Interviewer: The target is a nucleotidyltransferase family protein from a Terriglobia bacterium: MITLETLRNEKKADILHLAELHGARNIRVFGSVARGDNGEDSDVDSVVDMEKGRTLFDLAGFVGDLEDLLGVHVDVVTPGGLRYIWDRVLAEALTLEDHVD

The starting binder is a nanobody, numbered sequentially along its chain: QVQLVETGGGLVQTGGSLRLSCKASGRIFSADDMGWFRQAPGKERDFVAKISASTDDATYADSVKGRFTISRDNASNMVYLLMNNLKPEDTAVYYCAAIRIIPLNDGWLHVKFYWGQGTQVTVSS

The two are predicted to dock like this:
Amino acid sequence: MITLETLRNEKKADILHLAELHGARNIRVFGSVARGDNGEDSDVDSVVDMEKGRTLFDLAGFVGDLEDLLGVHVDVVTPGGLRYIWDRVLAEALTLEDHVD
Amino acid sequence: QVQLVETGGGLVQTGGSLRLSCKASGRIFSADDMGWFRQAPGKERDFVAKISASTDDATYADSVKGRFTISRDNASNMVYLLMNNLKPEDTAVYYCAAIRIIPLNDGWLHVKFYWGQGTQVTVSS
Repeated sequence: MITLETLRNEKKADILHLAELHGARNIRVFGSVARGDNGEDSDVDSVVDMEKGRTLFDLAGFVGDLEDLLGVHVDVVTPGGLRYIWDRVLAEALTLEDHVD
Repeated sequence: QVQLVETGGGLVQTGGSLRLSCKASGRIFSADDMGWFRQAPGKERDFVAKISASTDDATYADSVKGRFTISRDNASNMVYLLMNNLKPEDTAVYYCAAIRIIPLNDGWLHVKFYWGQGTQVTVSS
């Protein structure tokens, strides 16, 4: 089962390597995995920034490799521009950053 | 709910041709982009070609431009990759992909990726 601990301790080096290859940055986790209430087959919900000049195809490659690494589906929210932020998603993502607090 | 099934892979000699097919089920193809990726042994999964749902414009990786052609048939929910002048470096598992883009407020995107199981293409010298 994938947990926040699994991502941070067992898989971190591999995740960061994949991110470097595809130009993904600032990877964050939200949703049930971040809350610790996920099931065996729960998605990993992530917020991913992409390096300048990268495309959604680079993001697709990263997600495909990440799903192979983790054995679960990975869902992504990414900035498309500088505008408004969907309140529910971003409020939950910030909660993940403060989870251990 | 969404299934992508690739067919058409196989063994071919250098300079040969193959046509990959991807059948999609579900409603995502009335609104989504589709494409092909490939993964060679020991390498990351790489973009090959994409066809836009809205314009039917095709985009190709530099390494396949002029040799590969992507097309779609909306009536049959099929996407095709015609691969000509194949080279040993084209050897890989080829994955059909569907990309659903859900714009959120503030210019953020919720991007969903759907993948098939892959079909092996082997180009012998």

Designer: All structures and binding effects here are computed predictions, not measurements.

Interviewer: Is a variant with isoleucine in place of Leu104, arginine in place of Gly107 and aspartate in place of Leu109, all in the binder's CDR3, going to bind worse?

Designer: No, about equally, by prediction. Ile104 sits closer against target Val77, and Asp109 adds a salt bridge to target Arg83. Positions 107 and 109 keep their backbone hydrogen bonds to target Gly80 and Thr78. The additions bring no net gain, so the starting design remains the template, the best so far.

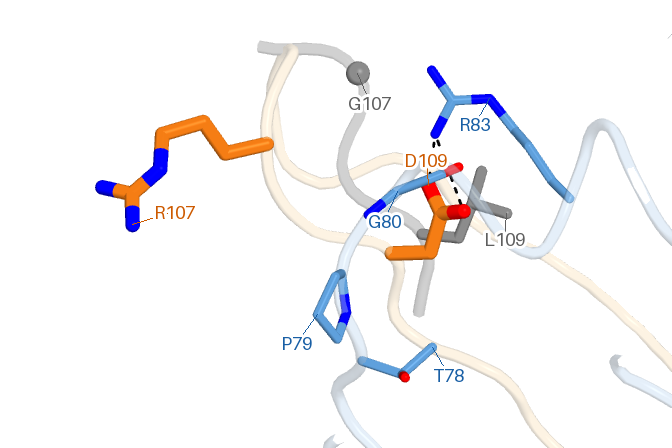
Asp109 and Arg107 near target Thr78, Gly80 and Arg83, with old side chains gray, new ones orange and target residues blue. Here and below, any dashes link polar atoms that lie close in one sampled model; the text counts only contacts that most of the models share.

Interviewer: Rate glycine in place of Asp106, in CDR3.

Designer: Neutral, most likely, in the model. The aspartate has no steady contact. Glycine forms a backbone hydrogen bond with target Tyr84, but its flexibility may offset that. The template stays.

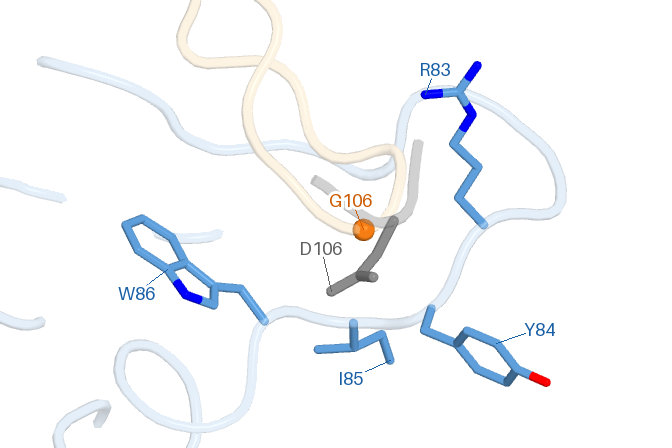
Glycine in place of Asp106, near target Arg83, Tyr84, Ile85 and Trp86.

Interviewer: Choose a label for proline in place of Leu109: beneficial, detrimental or neutral.

Designer: Detrimental, and strongly so in the prediction. Leucine touches target Gly80 and pairs its backbone with target Thr78, whereas the proline variant cannot be placed reliably. Proline lacks an amide hydrogen and restricts the backbone, which probably disrupts that pairing.

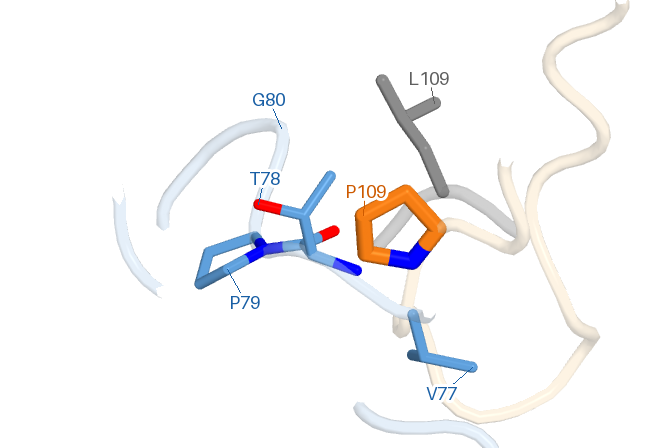
Proline in place of Leu109, laid onto the earlier pose beside target Val77 to Gly80.

Interviewer: Assume tyrosine in place of Leu109. Is binding predicted to drop?

Designer: No, it's predicted to stay level. Tyrosine gives up the contact with target Gly80 but keeps the backbone bond to Thr78, which seems to matter more in this template. Target Leu56 trades binder Ile101 for binder Phe113. Leucine stays.

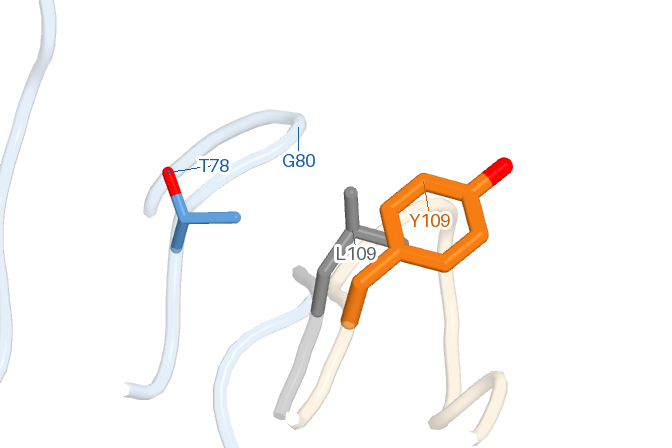
Tyrosine in place of Leu109, with target Thr78 and Gly80.

Interviewer: Are tyrosine in place of Leu104, arginine in place of Gly107 and serine in place of Leu109 together favourable or unfavourable?

Designer: Very unfavourable, as modelled. The template's backbone bonds to target Gly80 and Thr78 give way to an uncertain pose. Arg107 is tolerated in the first variant, so suspicion falls on Tyr104, Ser109 or the combination.

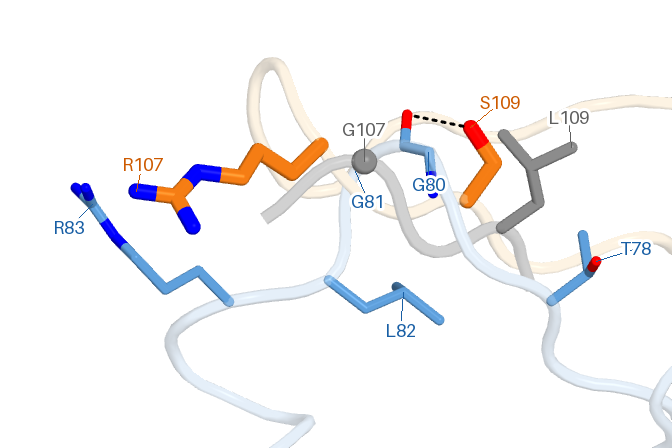
Ser109 and Arg107, with target Thr78 and Gly80 to Arg83.

Interviewer: Is the variant with tyrosine in place of Asp33, in CDR1, going to bind worse?

Designer: No, it's predicted to bind better. Aspartate makes no lasting contact, while tyrosine rests against target Phe57, and an aromatic ring plausibly suits that greasy neighbour better than a charge. Binder Phe113 also reaches target Val76, although binder Lys112 loses its salt bridge to target Asp75. This becomes the template.

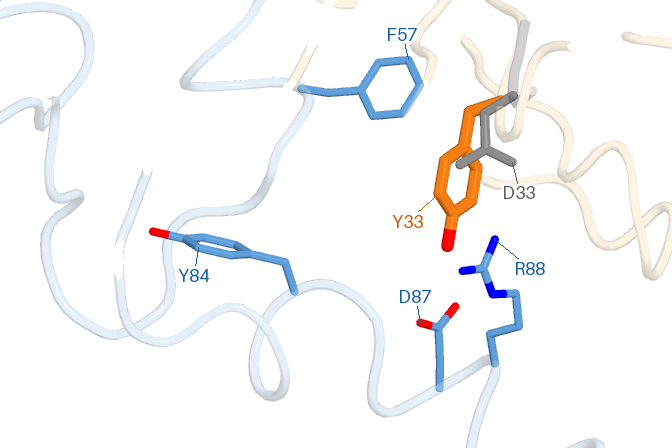
Tyrosine in place of Asp33, with target Phe57, Tyr84, Asp87 and Arg88.

Interviewer: Rate this set: valine in place of Met34 in CDR1, arginine in place of Ser54 in CDR2, and valine in place of Ile99 in CDR3.

Designer: Harmful, most likely; predicted binding falls. Position 34 has no steady contact either way. Arg54 brings a like charge near target Arg88, which serine only grazes, and the shorter Val99 loses isoleucine's hold on target Leu56 and Phe57. Either could cost something. The template is unchanged.

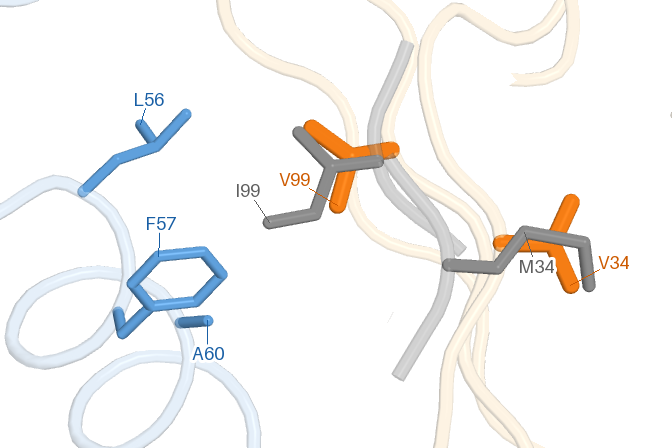
Val99 and Val34, with target Leu56, Phe57 and Ala60.

Interviewer: Which label fits valine in place of Met34 alone: beneficial, detrimental or neutral?

Designer: Neutral, by prediction. Neither side chain engages the target, so this substitution alone doesn't account for the previous loss. Methionine stays.

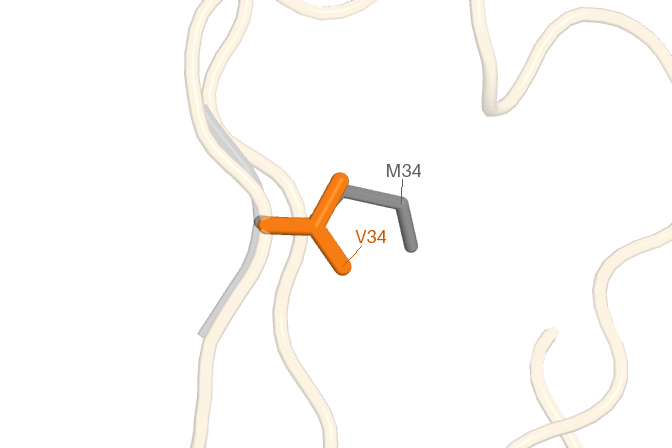
Valine in place of Met34, with no target residue near enough to draw.

Interviewer: Suppose histidine goes in place of Leu109. Is binding predicted to drop?

Designer: Yes, sharply. In this template leucine lies against target Gly81 and Tyr84, and histidine keeps only the backbone bond to Thr78. Binder Tyr33 and Ile99 also leave target Phe57, and binder Ile101 leaves target Leu56. Tyrosine is tolerated here in the starting design, so leucine may matter more now that it has different neighbours.

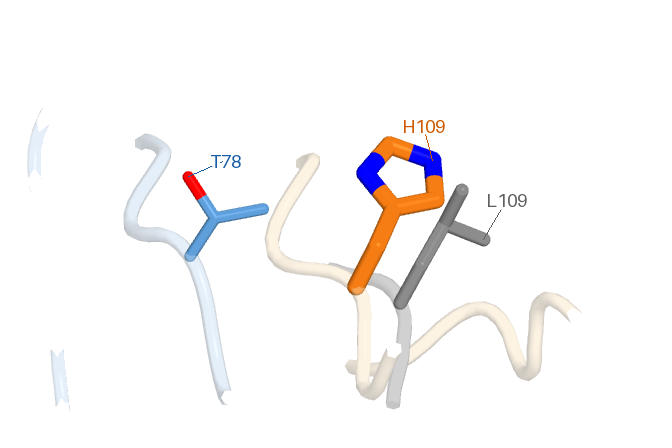
Histidine in place of Leu109, beside target Thr78.

Interviewer: State whether tryptophan in place of Phe113, in CDR3, is favourable or unfavourable.

Designer: Strongly unfavourable in the prediction. Phenylalanine nestles among target Leu59, Ala60, Val63 and Val76. With tryptophan no dependable pose emerges, perhaps because the larger ring suits this hydrophobic patch poorly.

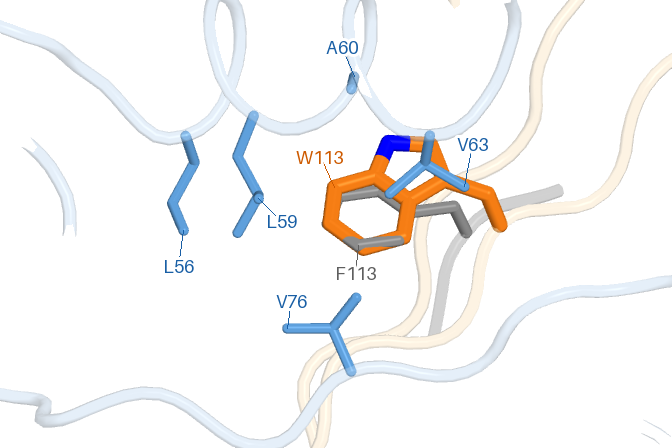
Tryptophan in place of Phe113, with target Leu56, Leu59, Ala60, Val63 and Val76.

Interviewer: Is arginine in place of Ser54, by itself, going to weaken binding?

Designer: No, it's expected to bind about equally. Arginine reaches further than serine, contacting target Arg88 and forming a salt bridge with Glu92, but repulsion from Arg88 may cancel the benefit. The template stays. With Val34 also neutral, Val99 becomes the likeliest culprit in their combined variant.

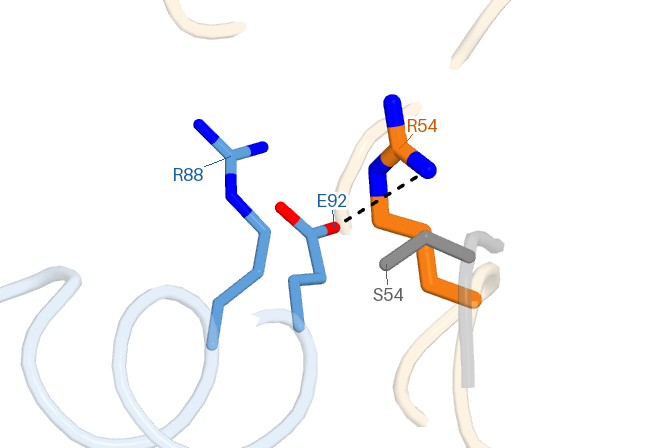
Arginine in place of Ser54, with target Arg88 and Glu92.

Interviewer: Rate arginine in place of Ser54 together with two CDR3 substitutions, valine in place of Ile101 and arginine in place of His110.

Designer: Beneficial, most likely; predicted binding improves. Arg54 again pairs with target Glu92. Position 101 moves from target Leu56 to Ile85 and gains a backbone hydrogen bond to Arg88. Arg110 lies against target Val77, which histidine only brushes. Binder Tyr33 now reaches target Leu56 and hydrogen-bonds to Asp87. Arg54 alone is neutral, so the gain probably needs one or both of the others. All three enter the template.

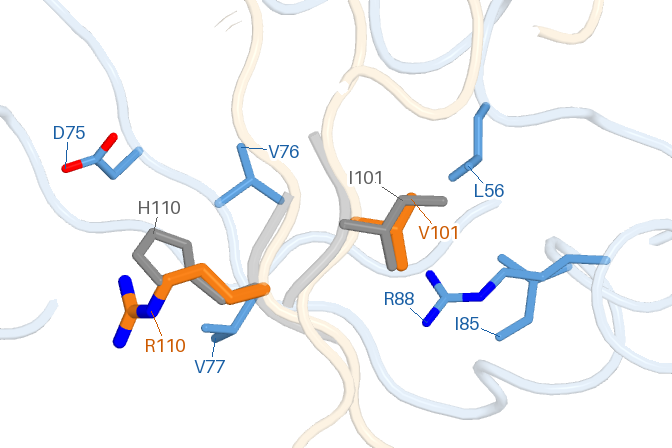
Arg110 and Val101, with target Leu56, Asp75, Val76, Val77, Ile85 and Arg88.

Interviewer: Choose a label for valine in place of Met34, aspartate in place of Ser52 in CDR2, and valine in place of Ile99.

Designer: Detrimental, by a wide predicted margin. Val99 again loses target Leu56 and Phe57. Positions 34 and 52 lose light touches on target Phe57 and Asp87 respectively, and binder Tyr33 lets go of Asp87. Lost packing and an acid introduced near that target acid could both contribute.

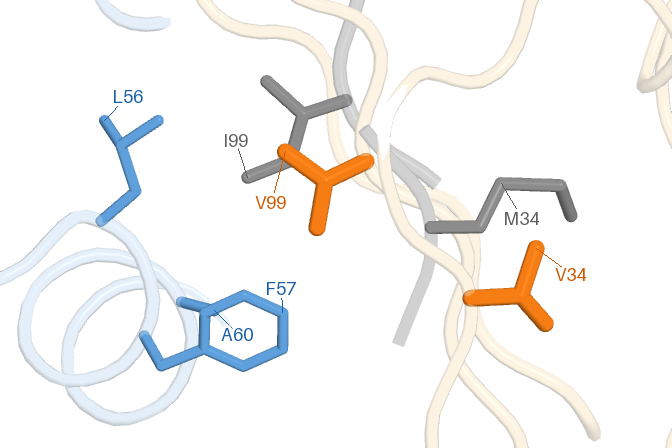
Val99 and Val34, shown with target Leu56, Phe57 and Ala60.

Interviewer: Assume tryptophan in place of Phe113 on this template. Is binding predicted to drop?

Designer: Yes, steeply. Tryptophan touches the same target residues as phenylalanine, but binder Asp32 loses its salt bridge to target Arg88, and binder Tyr33 loses its contact with target Leu56 and its bond to Asp87. The bulkier ring may be accommodated at the expense of CDR1.

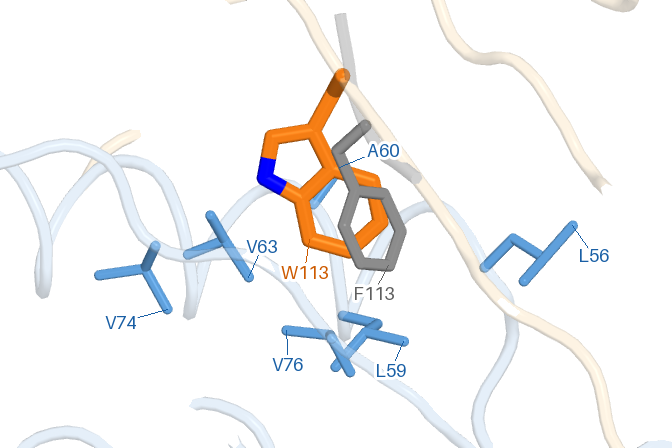
Tryptophan in place of Phe113, among target Leu56, Leu59, Ala60, Val63, Val74 and Val76.

Interviewer: Are valine in place of Ile99, proline in place of Asn105 and glycine in place of Asp106, all in CDR3, favourable or unfavourable?

Designer: Markedly unfavourable, as computed. Val99 keeps target Phe57 but loses Leu56, and binder Tyr33 separates from target Leu56 and Asp87. Positions 105 and 106 have no steady contacts before or after, though proline and glycine could reshape the loop. The blame can't be assigned to one substitution.

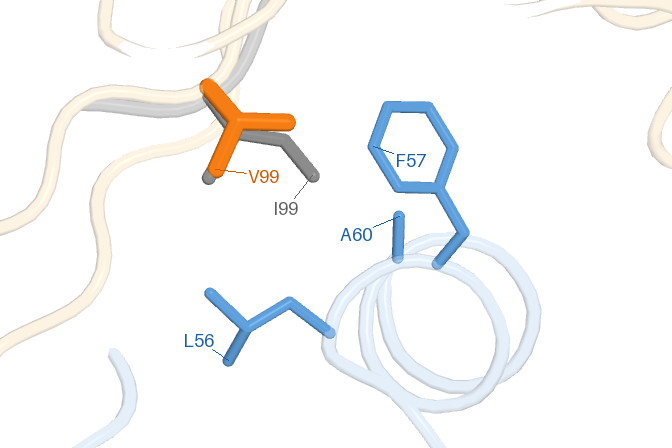
Valine in place of Ile99, with target Leu56, Phe57 and Ala60.

Interviewer: Is a variant with asparagine in place of Gly35 in CDR1, plus serine in place of Gly107 and phenylalanine in place of Val111 in CDR3, going to bind worse?

Designer: Yes, much worse, by prediction. Asn35 only skims target Phe57, as glycine does. Ser107 keeps the backbone bond to target Gly80 but loses the one to Gly81. Phe111 retains its backbone bond to target Val76 and adds contact with Leu56 and Thr78, yet the pose shifts and binder Tyr33 leaves target Leu56 and Phe57. All three side chains grow, so crowding is plausible.

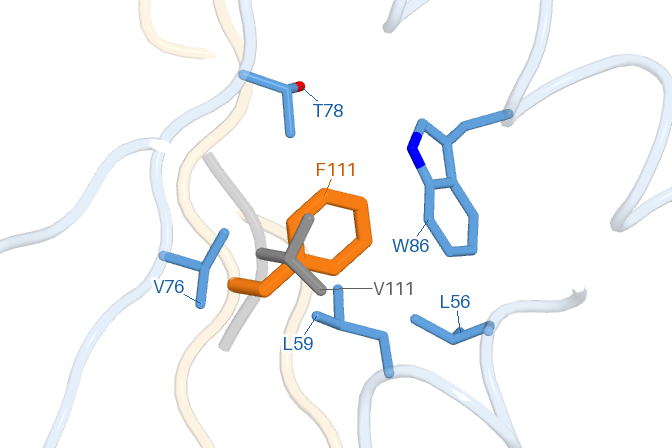
Phenylalanine in place of Val111, with target Leu56, Leu59, Val76, Thr78 and Trp86.

Interviewer: Rate arginine in place of Lys50, histidine in place of Arg54 and valine in place of Thr55, all in CDR2.

Designer: Harmful, most likely; modelled binding weakens. Position 50 stays against target Phe57. His54 still touches target Arg88 and relieves the charge repulsion, but forfeits the salt bridge to Glu92. Position 55 exchanges a faint contact with target Ala91 for a nonpolar group against Asp87. Those last two changes may be costly, but neither is isolated.

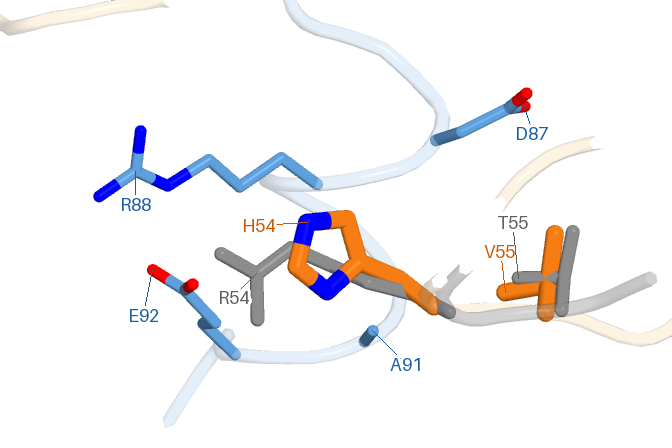
His54 and Val55, with target Asp87, Arg88, Ala91 and Glu92.

Interviewer: Which label fits alanine in place of Ile99, alanine in place of Trp108 and isoleucine in place of Val111, all in CDR3?

Designer: Detrimental, with a large predicted loss. Trp108 spans target Val47, Val77, Thr78 and Pro79, while alanine reaches only Pro79 and Gly81. Ala99 loses target Phe57. Ile111 keeps its backbone bond and adds target Leu56, but CDR1's polar links to target Asp87 and Arg88 disappear. Removing so much hydrophobic surface is a likely cause.

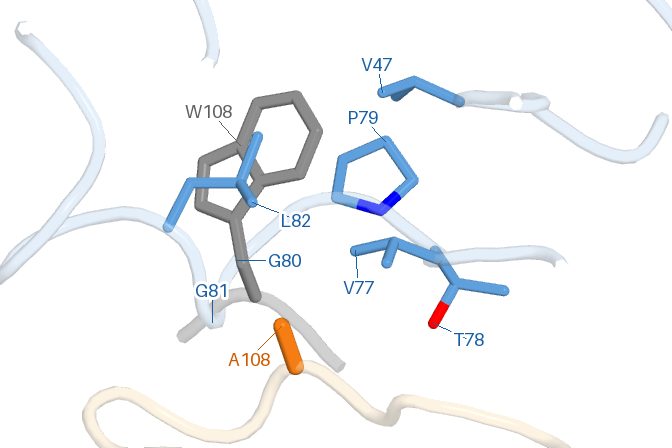
Alanine in place of Trp108, with target Val47 and Val77 to Leu82.

Interviewer: Assume lysine in place of Leu109. Is binding predicted to drop?

Designer: Yes, heavily. Leucine now rests on target Gly81, Tyr84 and Ile85. Lysine stays bonded to target Thr78 and lies against it, but abandons that patch, and CDR1 again loses its polar links. As with histidine, a polar side chain seems a poor replacement once leucine sits there.

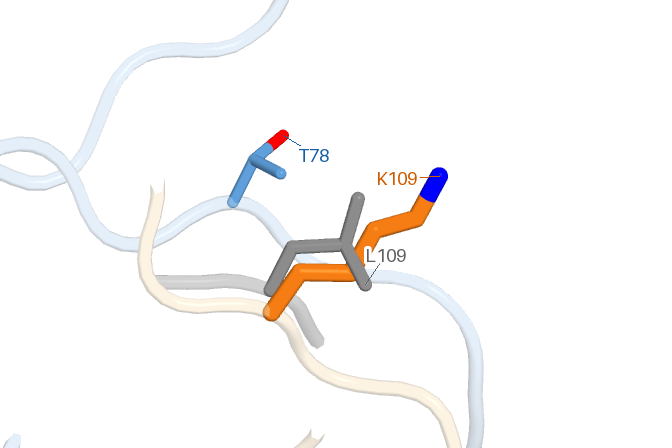
Lysine in place of Leu109, beside target Thr78.

Interviewer: Which design comes out best?

Designer: The template carrying Tyr33, Arg54, Val101 and Arg110. It is predicted to bind far better than the start, with moderate confidence in the interface. Its sequence is: QVQLVETGGGLVQTGGSLRLSCKASGRIFSADYMGWFRQAPGKERDFVAKISARTDDATYADSVKGRFTISRDNASNMVYLLMNNLKPEDTAVYYCAAIRVIPLNDGWLRVKFYWGQGTQVTVSS

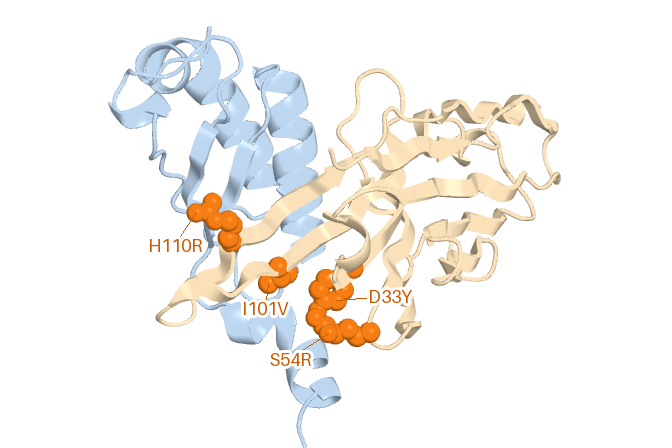
The final complex, target pale blue and binder pale orange, with side chains that differ from the start as orange spheres.

Interviewer: What does this target want from a binder?

Designer: The predictions favour a CDR3 whose backbone pairs with target Val76, Thr78, Gly80 and Gly81 through binder positions 111, 109 and 107. Around that, they favour well-fitted hydrophobic side chains: Trp108 over target Val47 and Val77 to Pro79, Leu109 against target Tyr84 and Ile85, and Phe113 among target Leu59, Ala60, Val63 and Val76.

Target Leu56 and Phe57 suit binder Tyr33 and Ile99, with framework Phe37 and Phe47 also covering Phe57. Tyr33 is the only substitution that improves predicted binding alone; Arg54, Val101 and Arg110 help as a set. Salt bridges complete the interface, from binder Asp32, Arg45, Arg54 and Lys112 to target Arg88, Asp68, Glu92 and Asp75 respectively, though an extra one need not bring a gain.

The predictions argue against proline, histidine or lysine at binder position 109 and tryptophan at 113. Shrinking Ile99 or Trp108 also looks unwise, although that evidence comes only from combined substitutions. On the final template, most of the large losses coincide with Tyr33 losing its bond to target Asp87, so new contacts elsewhere should preserve that one.